User: The target is an RCK N-terminal domain-containing protein from Endomicrobiia.

Target sequence: MKKKQFAIIGLGTFGYNVAVELVKKDIQVLAIDNDSEAVNRISRFVTQALVADATDEKVMEDAGVAYCDSVVISIGGNIETSILSTLIVKELGVKNVIVKSSSRWHSKVVAKLGVDTVVYPEFEMAKNL

Starting minibinder: SREEEYRATVREVEETIRPYYSLQRKLAERIKEAEEAGDEKRKKRLERLAVKSEEAYEEFLPEAEEALAKFYQ

Computed backbone of the complex, before any changes:
Amino acid sequence: MKKKQFAIIGLGTFGYNVAVELVKKDIQVLAIDNDSEAVNRISRFVTQALVADATDEKVMEDAGVAYCDSVVISIGGNIETSILSTLIVKELGVKNVIVKSSSRWHSKVVAKLGVDTVVYPEFEMAKNL
Amino acid sequence: SREEEYRATVREVEETIRPYYSLQRKLAERIKEAEEAGDEKRKKRLERLAVKSEEAYEEFLPEAEEALAKFYQ
Repeated sequence: MKKKQFAIIGLGTFGYNVAVELVKKDIQVLAIDNDSEAVNRISRFVTQALVADATDEKVMEDAGVAYCDSVVISIGGNIETSILSTLIVKELGVKNVIVKSSSRWHSKVVAKLGVDTVVYPEFEMAKNL
Repeated sequence: SREEEYRATVREVEETIRPYYSLQRKLAERIKEAEEAGDEKRKKRLERLAVKSEEAYEEFLPEAEEALAKFYQ
């Protein structure tokens, strides 16, 4: 059987932890962040780690994001970057796109872009109390 | 408090609407660069992204404007 491959874009706390858990499940992980220290921190744990601008559609295509079974977009603190990266990943034809949201409006916008899953962890925790 | 609710509403709208305008500006700049380079495939791809972004936000702009209007009265 072909192993699943995920790309994780954004290596803050959420993205980093998702990447590590996926590796534990023997899933191939392509980790992407524009911060070289974040990439360096995770590079020994994942299949491949890349310092790149996730809003550069040519770089994302060259990195092989289109061949991943799933892409997780977990870019904190910059909603523009999250939305543009989402647009690019969807345009590249990725079938399963998961976006970590930072607000109600962010969730609504990315849902209209056709993402498959929107995760708003702070809201989900409060809802389940 | 009403002031806290107002500040939270404005912050949420600005975190959504402001990124939209910034994104449209960035895409317009890249579309111009692709046009000047004669890269028609890249230009058309970027134009599709700009349209998709506009469509996603357009359904929420009236809701956001209504929310803000309640605080300007």

All structures and binding outcomes here are predictions, with no measurements behind them. What do the binder mutations T16V and K52R do?

Expert: This candidate comes out ahead in the prediction and becomes the baseline. T16 rests against the target's W105, while V16 also reaches its H106 and V109. Replacing a hydroxyl with a methyl plausibly suits this largely nonpolar patch. R52 gives up the lysine's salt bridge to target E91 and makes only glancing contacts. The valine looks the likelier contributor, but the two mutations are not separated.

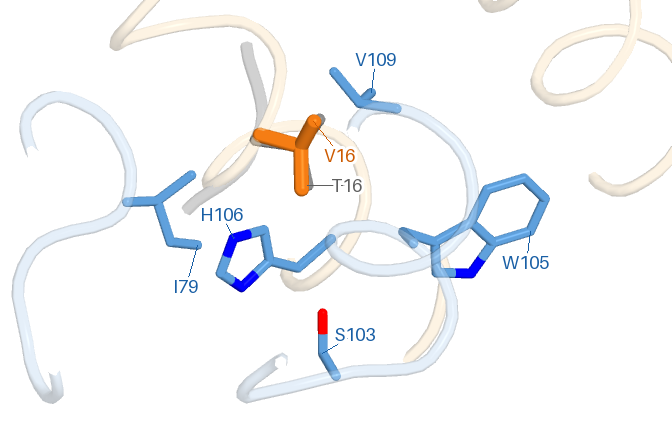
T16V near target W105, H106 and V109, with the old side chain gray, the new one orange and target residues blue. Here and below, any dashes link polar atoms that lie close in one sampled model; the text counts only contacts that most of the models share.

User: What about V13Y, V16S and F60Y?

Expert: Predicted binding is much weaker. Y13 loses the valine's contact with target W105, and S16 keeps W105 but lets go of target H106 and V109. Y60 trades target V109 for K112. Each mutation adds a hydroxyl, and together they probably loosen the nonpolar packing around this patch.

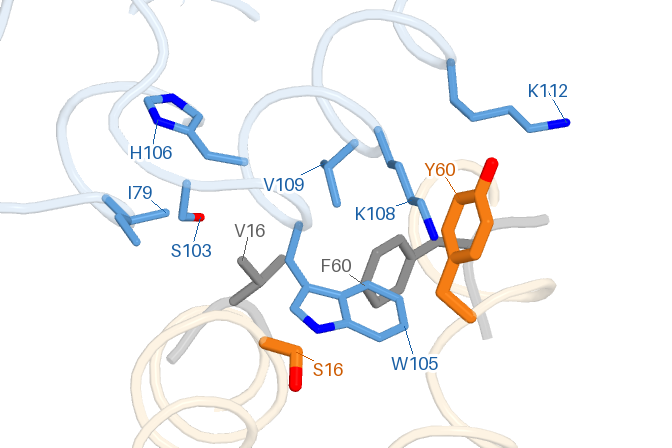
F60Y and V16S with target W105, H106, K108, V109 and K112.

User: How do E12A and L49F fare?

Expert: They are strongly disfavored by the calculation. A12 loses the glutamate's salt bridge to target R104 and its contact with W105. L49 lies against target L87 and E91, whereas F49 meets I83, L87, V109 and L113 as the binder shifts position. Binder T9 and V13 also leave target W105, so the ring may fit only at the expense of packing elsewhere.

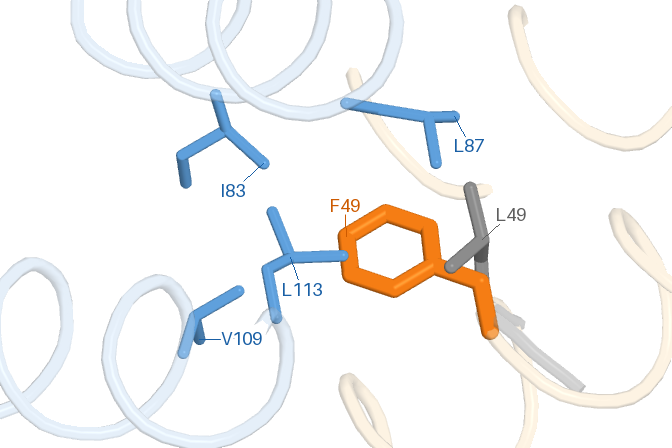
L49F near target I83, L87, V109 and L113, with the old binder superimposed on the new pose.

User: And P19D, S22I and A56D?

Expert: This candidate falls far behind in the prediction. D19 keeps the proline's neighbors, target I79 and E80, and adds hydrogen bonds to their backbone. However, I22 cannot make the serine's hydrogen bond to E80, and D56 retains target L113 but loses K112. Placing carboxylates beside an acid and a leucine may cost more than the new bonds return.

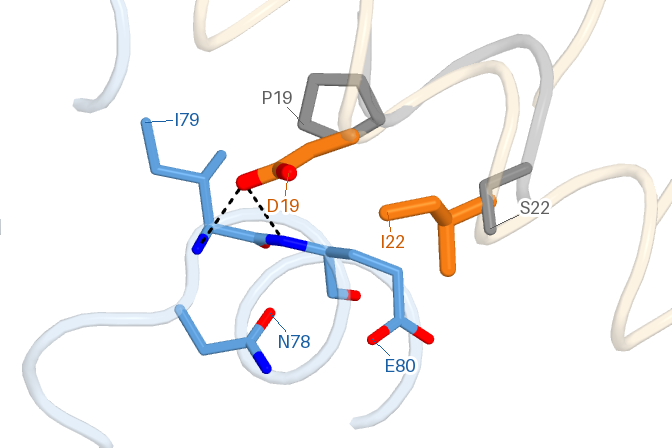
P19D and S22I beside target N78, I79 and E80.

User: What happens with S22G and R30L?

Expert: Predicted binding is weaker. R30 bonds to the backbone of target T55 and pairs with E57, while leucine merely grazes T55. Target E80 loses both its hydrogen bond from binder S22 and its salt bridge with binder K26. The first helix thus sheds polar links at two sites, a likely source of the decline.

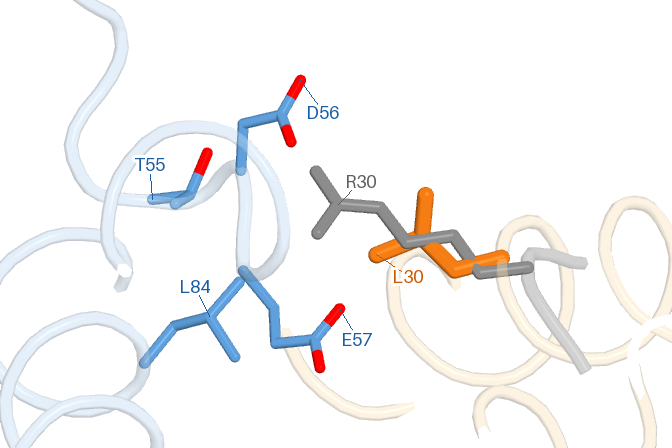
R30L with target T55, D56, E57 and L84.

User: How about E3L with F60M?

Expert: The pair is computed to be unfavorable. Binder position 3 has no consistent contact with the target either way. F60 sits against target W105, K108 and V109; methionine loses K108, and binder T9 and E12 no longer pack against W105. A flat, rigid ring may support this patch better than a flexible chain.

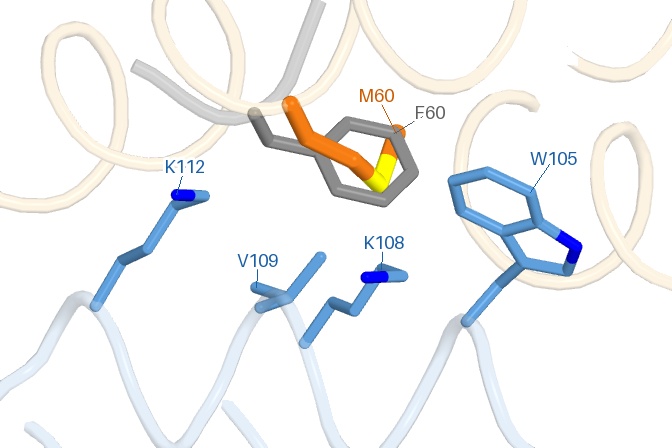
F60M among target W105, K108, V109 and K112.

User: What do P19G and K32R do?

Expert: They are favored by the calculation, and both enter the baseline. Binder position 32 stays out of contact. G19 only brushes target I79 and E80, where proline was packed, but binder S22 now leans on E80. Binder E12 exchanges its salt bridge to target R104 for contact with S103 and a hydrogen bond to the W105 backbone. Removing a proline from within the helix may let it settle differently, though the contacts give no clear explanation.

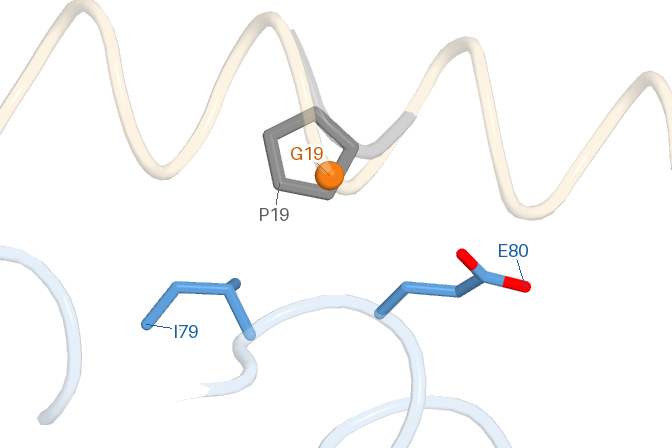
P19G beside target I79 and E80.

User: And E15F, V16A and R42F?

Expert: Predicted binding is far weaker. F15 finds no lasting partner, where glutamate skimmed target I79. A16 loses target V109 and hardly reaches W105, while F42 forfeits the salt bridge to target E57. The binder also moves on the target, perhaps because both a nonpolar and a charged attachment are eroded.

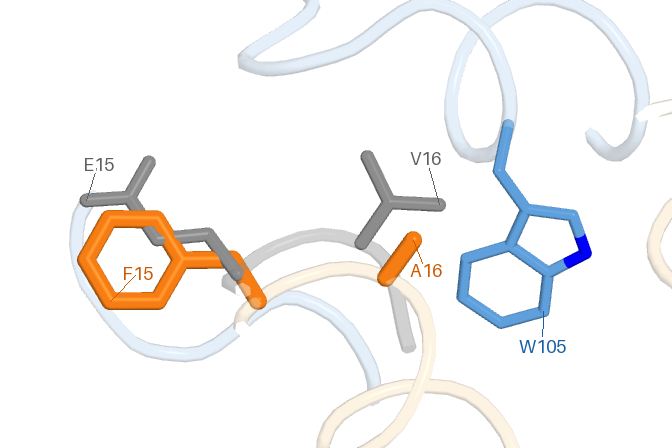
V16A and E15F with target W105, the old binder overlaid on the new pose.

User: What comes of R30L, R52V and A67Y?

Expert: The calculation strongly disfavors them. L30 again loses the links to target T55 and E57, and binder K26 again parts from target E80. V52 makes fuller contact with target L87 than arginine does, and Y67 stays on W105 as alanine does. That packing evidently does not make up for the losses, and either of these two mutations may add a cost of its own.

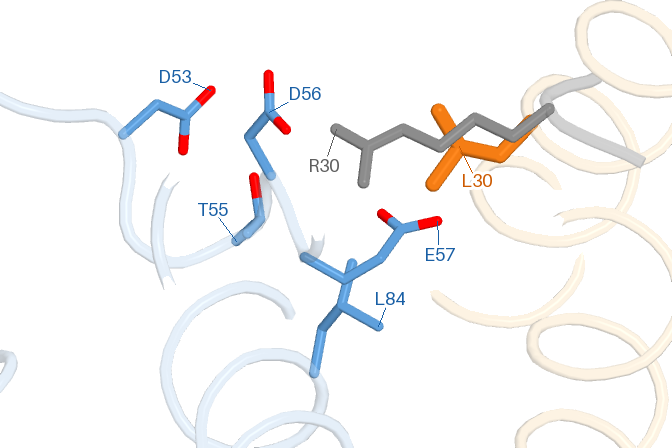
R30L near target D53, T55, E57 and L84.

User: How do L23A, L49M and S53A fare?

Expert: Predicted binding is stronger, making this the baseline. A23 still touches target I83 and L84 despite its smaller size. M49 keeps target L87 and E91 and adds I88, while A53 settles against L87, which serine only grazed. Binder K26 and R52 also gain packing, on target L84 and L87 respectively. Small or flexible nonpolar side chains may let the binder fit this target helix more closely.

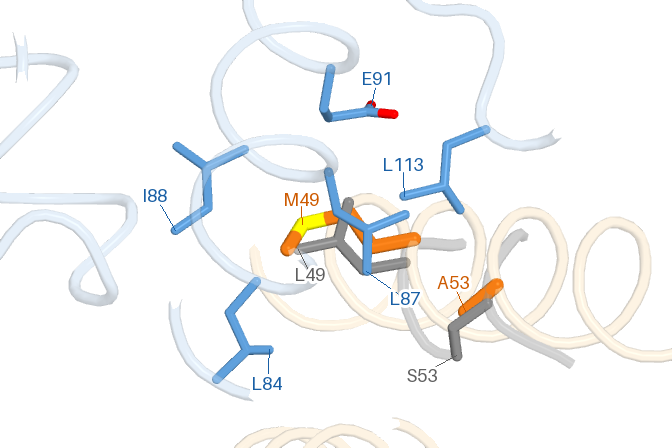
L49M and S53A with target L84, L87, I88 and E91.

User: What about R42Q, M49L and E59R?

Expert: The prediction is essentially unchanged, so the baseline stays. Q42 trades the salt bridge with target E57 for contact with K58, L49 loses target I88, and R59 puts a positive charge near target K112. New salt bridges, from binder D39 to target K58 and binder R52 to target E91, may compensate. Methionine at 49 therefore does not look essential.

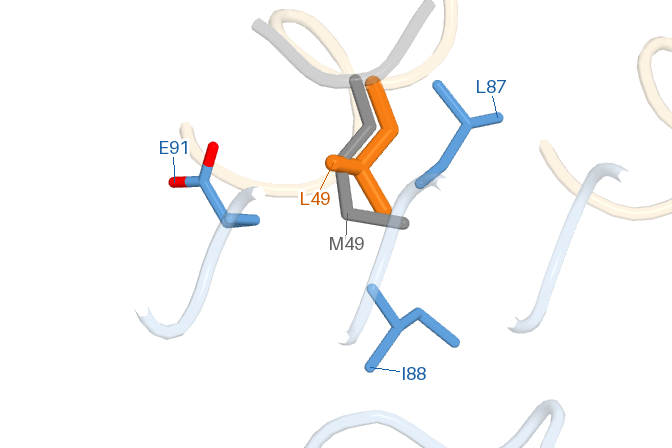
M49L beside target L87, I88 and E91.

User: And V16F with R52I?

Expert: This candidate comes out far behind in the prediction. F16 adds target I79 to the valine's W105 and V109. I52 touches target L87 and L113 but lacks the hydrogen bond that R52 makes to the L113 backbone in the current baseline. Binder A53 also leaves L87, and binder E63 loses its salt bridge to target K108. The ring may be too bulky here, even though it reaches more of the target.

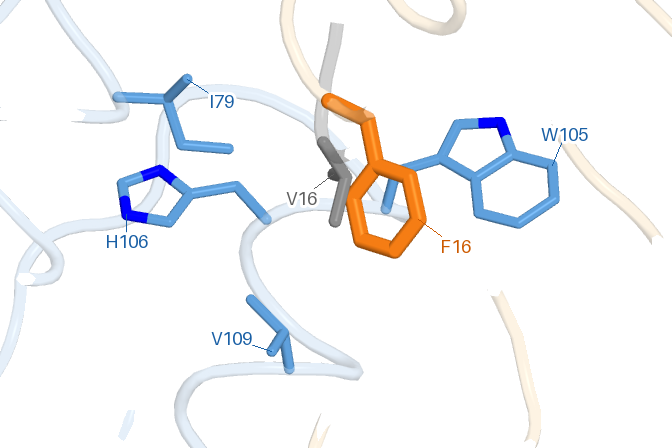
V16F among target I79, W105, H106 and V109.

User: What do V16Y, M49K and A56I do?

Expert: They are computed to be highly unfavorable. Y16 leaves target W105 for I83 while keeping V109. K49 gains a salt bridge to target E91 but brings a charge alongside nonpolar L87 and I88. I56 puts more bulk against the same target residues as alanine, K112 and L113. Crowding and partial burial of the lysine are both plausible costs.

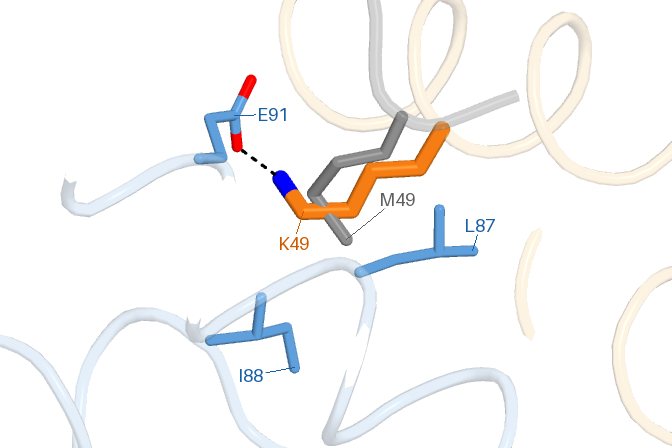
M49K with target L87, I88 and E91.

User: How about E12L and K26Y?

Expert: Predicted binding is about the same, and neither is carried forward. L12 covers target S103 and W105 as glutamate does. Y26 gives up the salt bridge to target E80, stays on L84 and bonds to the T55 backbone. Meanwhile, binder R30 loses its links to that backbone and to target E57, so one set of polar contacts seems to stand in for another.

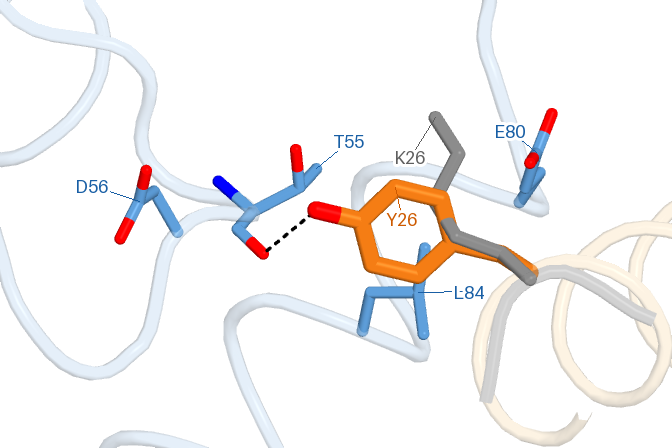
K26Y near target T55, D56, E80 and L84.

User: What happens with E15S and A23R?

Expert: The pair is heavily disfavored by the calculation. Binder position 15 only skims target I79 with either residue. R23 keeps the alanine's neighbors, target I83 and L84, but a long, charged side chain is probably a poor match for them. Farther along the helix, binder T9 and V13 lose target W105.

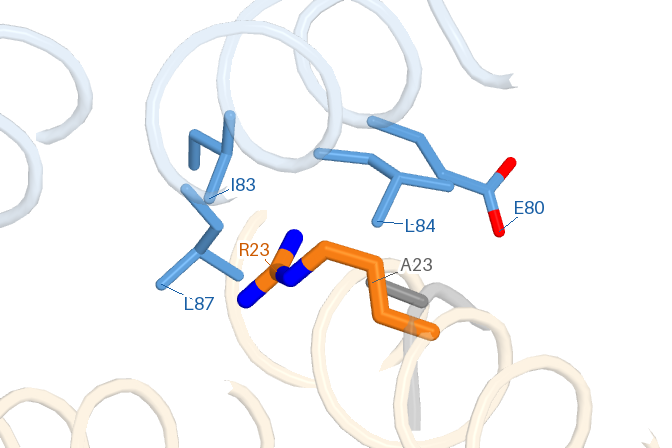
A23R among target E80, I83, L84 and L87.

User: And V10A, S22G and R45Q?

Expert: This candidate is roughly level in the prediction, so the baseline holds. Binder position 10 makes no regular contact, G22 loses the hydrogen bond to target E80, and Q45 loses the salt bridge to target E61 while staying on E91. Those bonds appear dispensable here. This also points toward R30L in the earlier S22G and R30L pair, although the baseline has changed since.

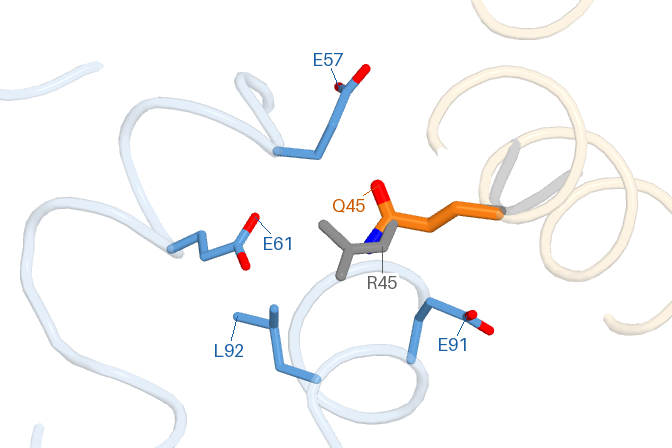
R45Q with target E57, E61, E91 and L92.

User: What about A56Q and E63D?

Expert: Predicted binding is much weaker. Q56 keeps target K112 and L113 and adds a hydrogen bond to the K112 backbone. The shorter D63 still pairs with K112 but no longer with target K108. Binder T9 and A23 also lose target W105 and I83, respectively. As with aspartate and isoleucine, glutamine may be too large for position 56, though none of these appears alone.

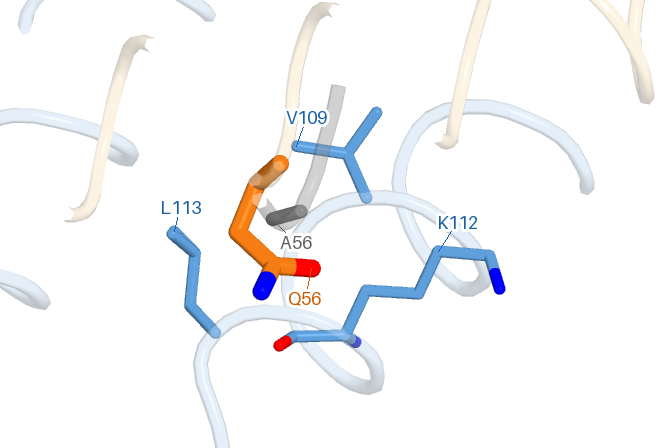
A56Q beside target V109, K112 and L113.

User: How do R48A, A53G and A67E fare?

Expert: The calculation shows little difference, and the baseline is kept. A48 loses the salt bridge to target E91, and G53 has only faint contact with L87, where alanine was packed. E67 remains on target W105 and adds a salt bridge to R104, which may offset those losses.

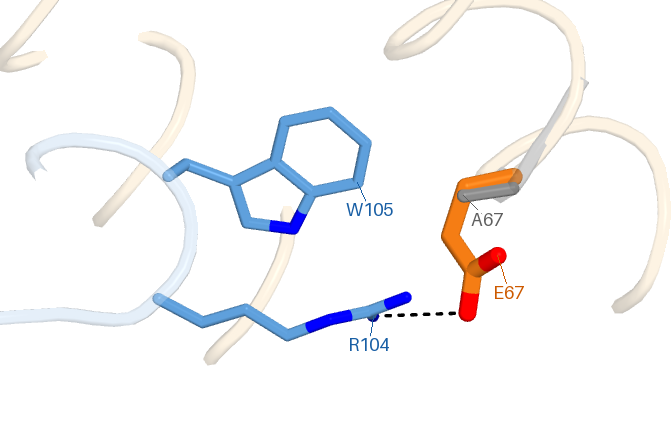
A67E with target R104 and W105.

User: Which design is best overall?

Expert: It is the one carrying T16V, P19G, L23A, K32R, L49M, K52R and S53A, whose predicted binding is far stronger than that of the starting design. Its interface is modelled with confidence.

Final sequence: SREEEYRATVREVEEVIRGYYSAQRKLAERIREAEEAGDEKRKKRLERMAVRAEEAYEEFLPEAEEALAKFYQ

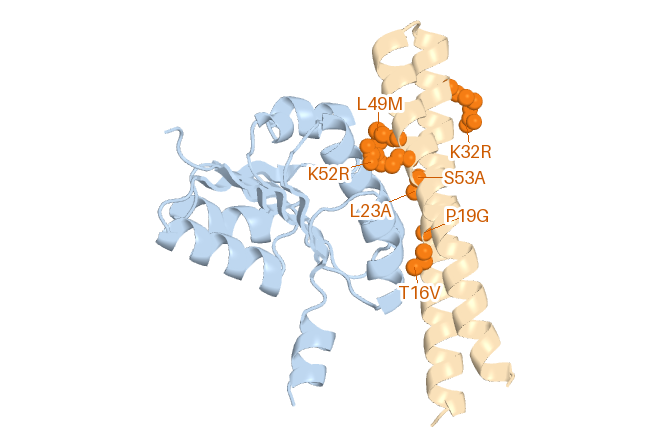
The final complex, with the target pale blue, the binder pale orange and side chains that differ from the start as orange spheres.

User: What does this target want from a binder?

Expert: The predictions favor closely fitted nonpolar packing on two patches, although the mutations come in groups, so each position's role is an inference. Around target W105 and V109, they favor valine at binder position 16 and phenylalanine at 60, supported by T9, E12 and V13. Along target I83, L84, L87 and I88, they favor alanine at 23, methionine or leucine at 49 and a small residue at 53. Alanine suits position 56, against target K112 and L113.

Around these patches, the favored binder has R30 linking to target T55 and E57, R52 reaching the L113 backbone, and E63 pairing with K108 and K112. The polar contacts of binder positions 22, 26, 42, 45 and 48 look more replaceable.

The predictions disfavor candidates that shrink position 16 or make it aromatic, enlarge 56, put a charge at 19, 23 or 49, place a ring at 49, or exchange R30 or R52 for an aliphatic residue. An added hydrogen bond or salt bridge does not appear to rescue a side chain that fits poorly.